Student: The target is a virulence protein from Bacteroidales, possibly a single domain of it. Every structure and every effect on binding discussed here comes from computation, not from an experiment.

Target sequence: MKRATITMDGSGRVAVPSDIANVWMSEMELVTLFDVIAPTLRAAVRAVYRSGVLQSCEVERRIRLPNGYYLEVYALPMVMALAFRINTSNAARVRNVLLERLCLRKDRQMLWLSLGETSFYLCPNPTQTCLCDA

Starting antibody, numbered straight along each chain, with H: for heavy and L: for light: VH: QVQLVQSGAELKKPGASVKLSCKASGYTSTDSLVSWVKQATGQGLEWIGEIDTEDGDTYYNEKFKGRATLTADKSTSTAYMELRSLRSEDSAVYFCARVYFSSNSAIWGTGTTVTVSS VL: DIQMTQSPSSLSASVGDRVTITCKASDHIDKLLAWYQQKPGQAPRLLISGASKLQTGVPSRFSGSGTGKDYTLTISSLQPEDFATYYCQQWNPSTETFGGGTKVEIK

In silico complex, binder last:
């Protein structure tokens, strides 16, 4: 599966991919992005689910890598939720870039998170509980 | 600076229980994970389990499941580990380690020595 | 549970030597692996997280690498303060098992 990720370079610049609707990030990619250790990220993910704003069936997928192994990944809504829960300078930079893109609607024909492209893959119907396939 | 203060050394007989504490001092957030790690004299590190201090969710190493109980008191920033039905092989130093949402590392306590002798 | 096989269990080395310690996981852990240093009578000290990310205050002679199941800690030029026991730990969400440790002793 081809997927996009949000990254940060050595100077602290956040790169948001043009294909924002296809953002899926592994735990390792998220700990790197937010500059935390895995237990910290795990605590934050649990806190998001505990709050009820997201359910795992909405934002988790398993993907098969070319080498035949499976990787657990999180959708953009979880990445955004984590950015607002984690209190690191990296998380602050990610929040700022995401908010700028949404609030200012800067062009680039912005991959407008809100409109046809960015459904966030939460669920096709926001009033309906997402069904998890086994 | 945040520091973890662990309870003092314990001397117990086989079959007894022990409850160890790990208190965070200094400025802390309320949301953290606390892990407990055993180290018998001259031996390696062994993970016992962890607790999410916000809601009390726990995960245990199967070896300790049924004998170890992890709890936390948010109002005192203290995590507890109770180990029941003590045996001589439970003699060890027990460490706690705490991780916060704002941290990119764990903070370790200095350990509590438990001695179980018949 | 994911088992961590660490090798060697001990080694003898001289100051200035390059030291390599390995850990093998029983299943893929996607670089969710930490390295610790422990000196006698002390708590473990986190050296490396995410297989290769050096923690603040850790000397640059320490490095980590690996992917999948196979991970390596390297000390490029051993210093007197580096004689200690080293542990890997996998950070799978449901378990956090340690390797058996590697004691690095002065030759």

Student: One mutant of the starting antibody, which is the current lead, carries two replacements. H:p.Phe101Met is in CDR-H3, where the phenylalanine packs against the target's Ala43 and Ala44. L:p.Gly50Trp is in CDR-L2, where the glycine only grazes the target's Met28. For binding to the target, is this double mutant predicted to be an upgrade or a downgrade?

Tutor: A downgrade, and a large one by prediction. The model finds no reliable placement for the mutant, so there are no new contacts to read. Tryptophan is far bulkier than glycine and may not fit beside the target, but the pair alone can't say which replacement does the harm. The starting antibody stays the lead.

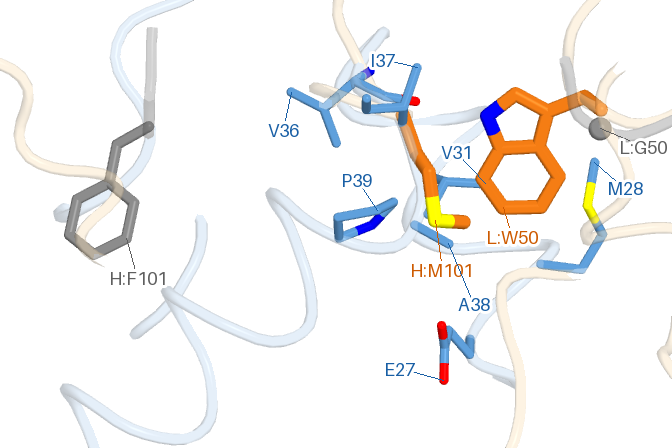
H:p.Phe101Met and L:p.Gly50Trp laid onto the earlier design's pose, with old side chains gray, new ones orange and target residues Glu27, Met28, Val31, Val36, Ile37, Ala38 and Pro39 blue. Each close-up shows one of several predicted models, with close polar atoms joined by dashes; some don't hold up in repeat predictions, and the text doesn't count them.

Student: Now H:p.Phe101Met comes with H:p.Gly56Asp instead. Gly56 is in CDR-H2 and has no steady contact with the target; Phe101 still packs on the target's Ala43 and Ala44. Is this mutant a stronger or weaker predicted binder than the current lead?

Tutor: Stronger, according to the prediction. Met101 keeps the packing on Ala43 and Ala44, and its backbone gains a hydrogen bond with the backbone of the target's Asn87. Asp56 still makes no steady contact. Methionine is nonpolar, so it plausibly suits the two alanines, but the gain belongs to the pair. Both replacements carry forward into the new lead.

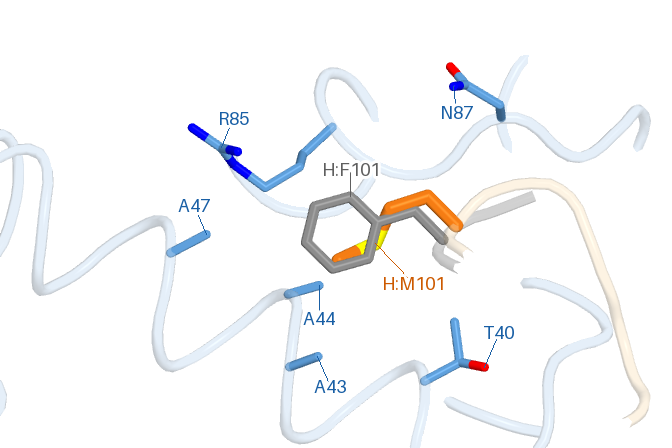
Close-up of H:p.Phe101Met with target residues Thr40, Ala43, Ala44, Ala47, Arg85 and Asn87.

Student: Next, H:p.Leu33Phe in CDR-H1 pairs with L:p.Asp30Glu in CDR-L1. Leu33 packs on the target's Pro39 and Ala43, and Asp30 packs on its Leu71. What is predicted to happen to binding if we go with both?

Tutor: It gets much weaker in the prediction, again with no dependable pose. Phenylalanine is larger than leucine, and glutamate is longer than aspartate with the same charge, so a poorer fit is a fair guess at either site. Nothing here separates the two, and the current lead keeps Leu33 and Asp30.

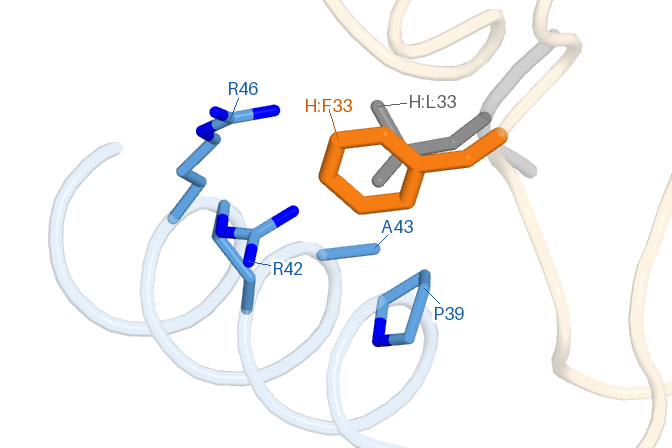
H:p.Leu33Phe laid onto the earlier design's pose, with target residues Pro39, Arg42, Ala43 and Arg46.

Student: H:p.Asp52His is a single replacement in CDR-H2. Asp52 forms a salt bridge with the target's Arg50. Is it predicted to help or hurt binding to the target?

Tutor: It helps, by prediction. His52 only lightly touches the target's Ala43, Ala47 and Arg50, but the loop's contacts shift around it. The binder's Asp57 now packs on Arg50 and forms a salt bridge with it, while Met101 reaches Thr40. Some packing goes: Leu33 on Ala43, Asp55 on Arg50 and Tyr59 on Arg46. Since another acid pairs with Arg50, losing Asp52 is probably affordable, though that doesn't fully explain a gain. His52 joins the current lead.

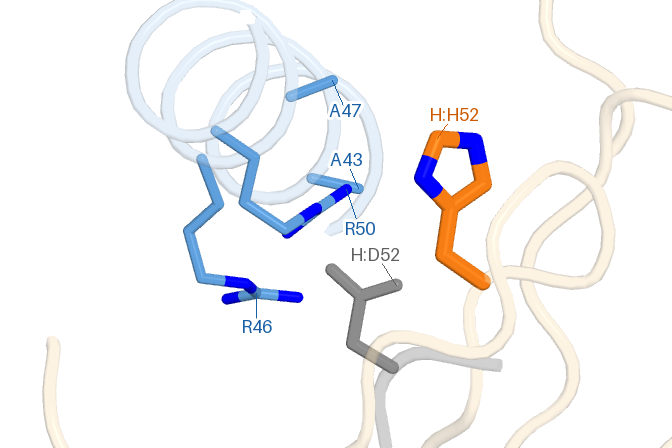
Close-up of H:p.Asp52His with target residues Ala43, Arg46, Ala47 and Arg50.

Student: H:p.Tyr100Phe sits in CDR-H3, and Tyr100 has no steady contact with the target in the current lead. True or false: with this replacement, the binder is predicted to bind less well than the lead?

Tutor: True, the prediction has it binding less well. Phe100 brushes the target's Thr40, which is no loss of contact, so the contacts don't explain the drop. All that the replacement removes is the tyrosine's hydroxyl group, so that group may matter in some way the contacts don't show. Tyr100 stays.

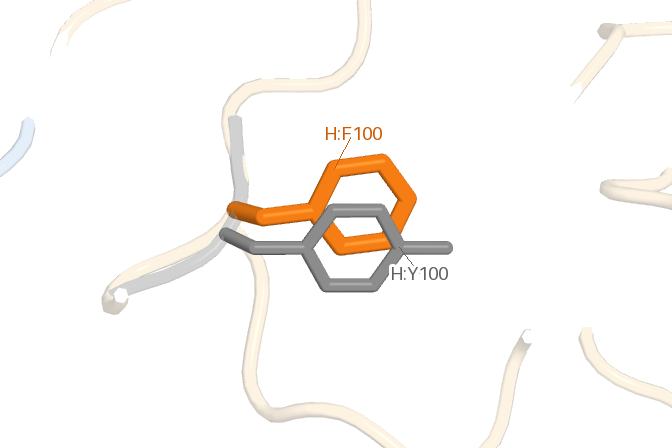
Close-up of H:p.Tyr100Phe, where no target residue is close enough to be drawn.

Student: H:p.Tyr59Phe removes a hydroxyl too, this time in CDR-H2. Tyr59 lightly touches the target's Arg46. Does this mutant outperform the current lead in predicted binding?

Tutor: No, the two are predicted to perform alike. Phe59 has no steady contact with the target at all. The original touch was slight, so there was probably little to lose. The lead is unchanged.

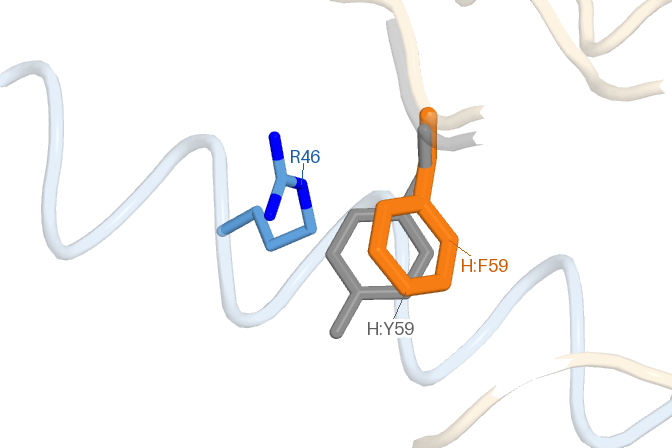
Close-up of H:p.Tyr59Phe with target residue Arg46.

Student: Back to CDR-L2, with L:p.Gly50Asp on its own. Gly50 still only grazes the target's Met28. Is this mutant a predicted upgrade or downgrade?

Tutor: A downgrade, by prediction. Asp50 actually packs on Met28, so more contact doesn't mean better binding here. Size may be the common thread: aspartate and tryptophan are both larger than glycine, and both mutants fall behind, although the tryptophan one had a second replacement. Gly50 stays in the lead.

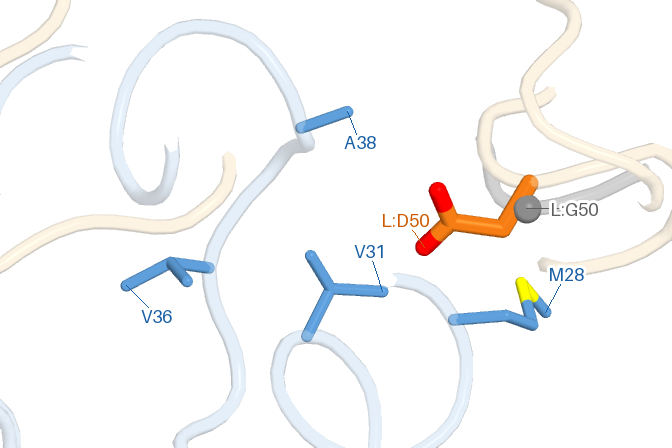
Close-up of L:p.Gly50Asp with target residues Met28, Val31, Val36 and Ala38.

Student: This mutant puts in two tyrosines, H:p.Glu50Tyr in CDR-H2 and L:p.Asp30Tyr in CDR-L1. Glu50 forms a salt bridge with the target's Arg46, and Asp30 packs on its Leu71. Is the mutant predicted to be stronger or weaker than the current lead?

Tutor: Much weaker in the prediction, and the model can't place it with confidence. Tyrosine has no negative charge to pair with Arg46, which could account for some of the loss. The bulkier residue at position 30 could equally be at fault, so the blame stays shared. Neither replacement is kept.

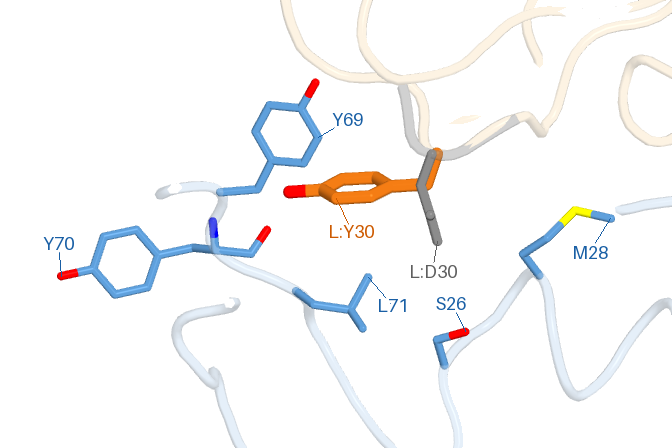
L:p.Asp30Tyr laid onto the earlier design's pose, with target residues Ser26, Met28, Tyr69, Tyr70 and Leu71.

Student: H:p.Ser102Ala is in CDR-H3, where Ser102 packs on the target's Asn87. What is the predicted effect on binding?

Tutor: Binding is expected to get weaker. Ala102 still packs on Asn87, so the contact survives in kind. What goes is the serine's hydroxyl, and a nonpolar side chain is probably a poorer partner for the polar asparagine. Ser102 stays.

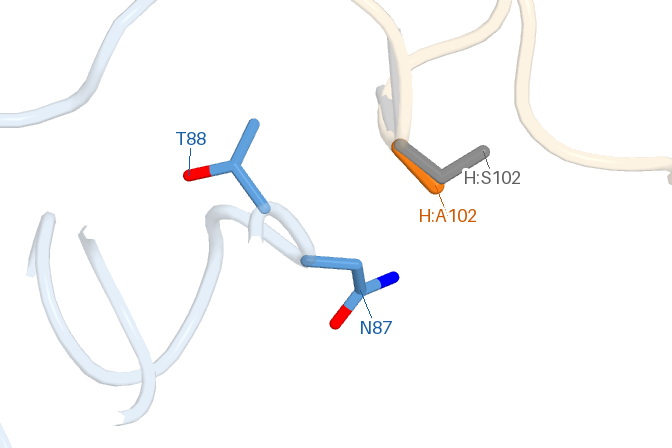
Close-up of H:p.Ser102Ala with target residues Asn87 and Thr88.

Student: Then H:p.Ser102Tyr keeps a hydroxyl at that spot but adds a large ring. Ser102 packs on Asn87, as before. Does the prediction say it helps or hurts?

Tutor: It hurts, by prediction. Tyr102 also packs on Asn87, yet binding is modelled as weaker. Having a hydroxyl isn't enough, and the likely problem is bulk. Taken with the alanine result, the site seems to prefer a side chain both small and polar. The current lead keeps its serine.

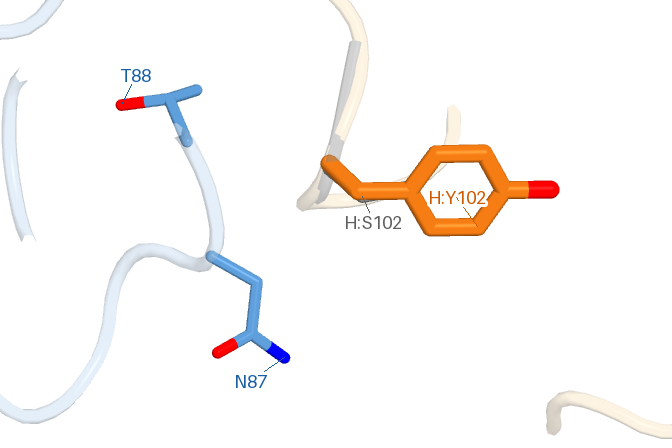
Close-up of H:p.Ser102Tyr with target residues Asn87 and Thr88.

Student: Threonine is small and polar. H:p.Ser102Thr comes together with L:p.Leu32Glu in CDR-L1, where Leu32 packs on the target's Glu27 and Met28. True or false: this mutant is predicted to bind less well than the current lead?

Tutor: True, and by a wide margin in the prediction. Thr102 still packs on Asn87. Glu32 still packs on Met28 and gains a salt bridge with the target's Arg42, but it also sits close to Glu27, and two negative charges repel. That is a plausible cause, though threonine's share can't be separated. Elsewhere, Tyr59 packs on Arg46 and Met101 on Ala43, while the light chain's Lys31 loses Met28. The lead stands.

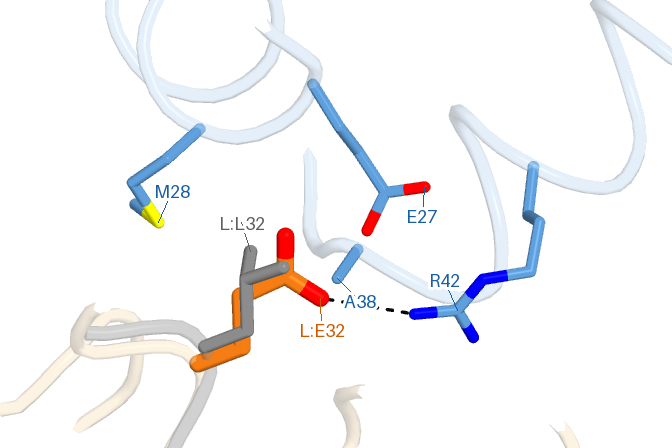
Close-up of L:p.Leu32Glu with target residues Glu27, Met28, Ala38 and Arg42.

Student: L:p.Lys53Tyr is in CDR-L2, and Lys53 forms a salt bridge with the target's Asp35. Does the mutant outperform the current lead in predicted binding?

Tutor: No, they are predicted to perform about the same. Tyr53 gives up the charge pairing and packs on Met28 instead. On the heavy chain, the backbone of Thr58 gains a hydrogen bond to Arg46, while Glu50 loses its salt bridge with that arginine. The gains and losses may simply balance. Lys53 stays.

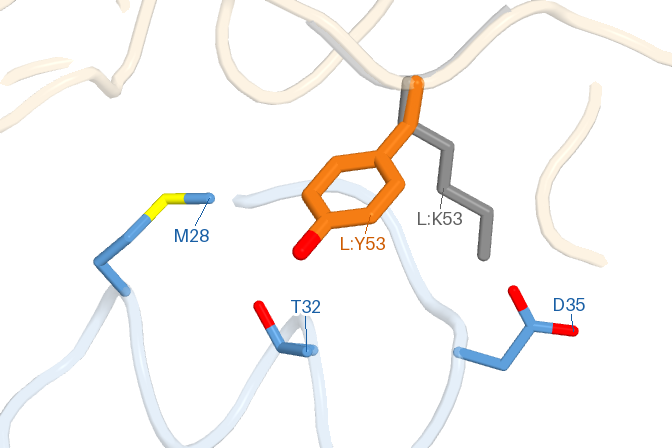
Close-up of L:p.Lys53Tyr with target residues Met28, Thr32 and Asp35.

Student: Another pair: H:p.Ser103Arg in CDR-H3 and L:p.Asn92Glu in CDR-L3. Ser103 lightly touches the target's Val36 and Thr88, and Asn92 lightly touches its Arg42. Is that a predicted upgrade or downgrade?

Tutor: A downgrade, and a large one in the prediction, with no trustworthy pose. Glutamate near Arg42 looks sensible on charge alone, whereas arginine is much larger than serine and may not fit. That is only a guess, since the two replacements arrive together. The lead keeps Ser103 and Asn92.

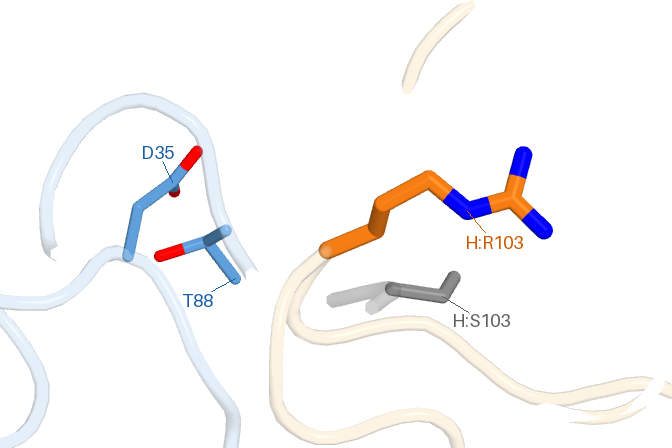
H:p.Ser103Arg laid onto the earlier design's pose, with target residues Asp35 and Thr88.

Student: L:p.Lys53His returns to the lysine that pairs with the target's Asp35. Is this mutant predicted to be stronger or weaker than the current lead?

Tutor: Neither; the prediction puts it about level. His53 only lightly touches Asp35. With tyrosine also level at this position, the salt bridge to Asp35 probably adds little overall. Lys53 remains in the lead.

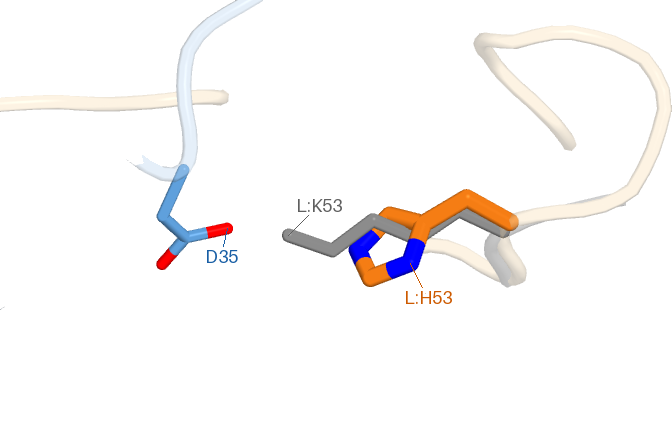
Close-up of L:p.Lys53His with target residue Asp35.

Student: H:p.Val99Ser swaps a nonpolar side chain for a small polar one in CDR-H3. Val99 packs on the target's Ile37. What is predicted to happen to binding?

Tutor: It improves, and by a large step in the prediction. Ser99 gives up the packing on Ile37 and forms a hydrogen bond to the target's Thr40, while Met101 packs on Ala43 again. A polar partner for the polar Thr40 is the likely benefit. Ser99 is carried forward.

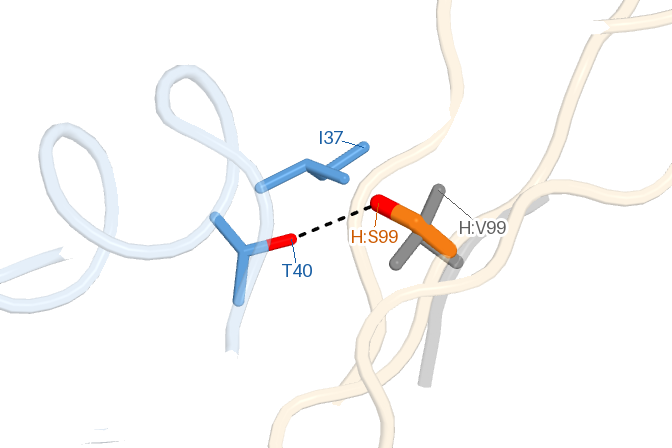
Close-up of H:p.Val99Ser with target residues Ile37 and Thr40.

Student: So which design is the best overall?

Tutor: This last one, predicted to bind far better than the starting antibody. It carries H:p.Asp52His, H:p.Gly56Asp, H:p.Val99Ser and H:p.Phe101Met, and its light chain is unchanged.

Best design: VH: QVQLVQSGAELKKPGASVKLSCKASGYTSTDSLVSWVKQATGQGLEWIGEIHTEDDDTYYNEKFKGRATLTADKSTSTAYMELRSLRSEDSAVYFCARSYMSSNSAIWGTGTTVTVSS VL: DIQMTQSPSSLSASVGDRVTITCKASDHIDKLLAWYQQKPGQAPRLLISGASKLQTGVPSRFSGSGTGKDYTLTISSLQPEDFATYYCQQWNPSTETFGGGTKVEIK

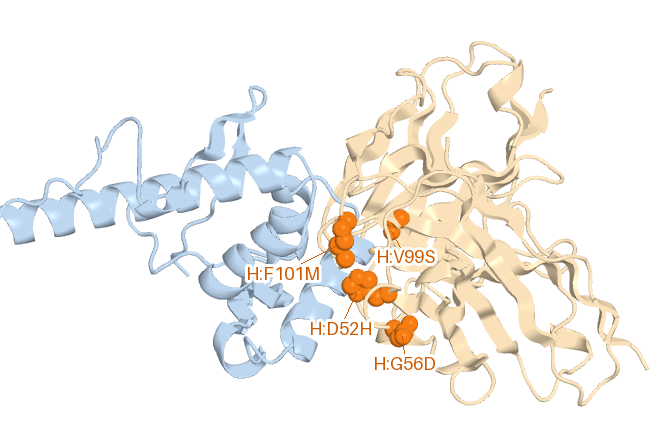
The whole complex of the best design, with the target pale blue, the binder pale orange and the side chains that differ from the start shown as orange spheres.

Student: What does this target want from a binder?

Tutor: The predictions favor acids facing the target's arginines. In the best design, H:Glu50 and H:Asp57 pair with Arg46, H:Asp55 and H:Asp57 with Arg50, and L:Glu96 with Arg42. Not every acid is essential, as H:Asp52 shows, and the evidence for H:Glu50 comes from a double mutant.

Around the target's Pro39, Ala43 and Ala44, they favor nonpolar side chains: H:Leu33, H:Met101 and, on Pro39, L:Trp91, which is never varied. L:Leu32 plays a similar part on Met28, where an acid risks repulsion from Glu27.

Elsewhere in CDR-H3, small and polar looks best. H:Ser99 suits Thr40, and H:Ser102 is preferred over alanine and tyrosine beside Asn87, with threonine unresolved. H:Tyr100 is worth keeping, even though its contacts don't say why.

L:Gly50 is best left as glycine. L:Lys53 and H:Tyr59 tolerate the changes tried, so they offer some freedom. L:Asp30, H:Ser103 and L:Asn92 change only in pairs that fail, so caution is sensible there, but not a firm rule.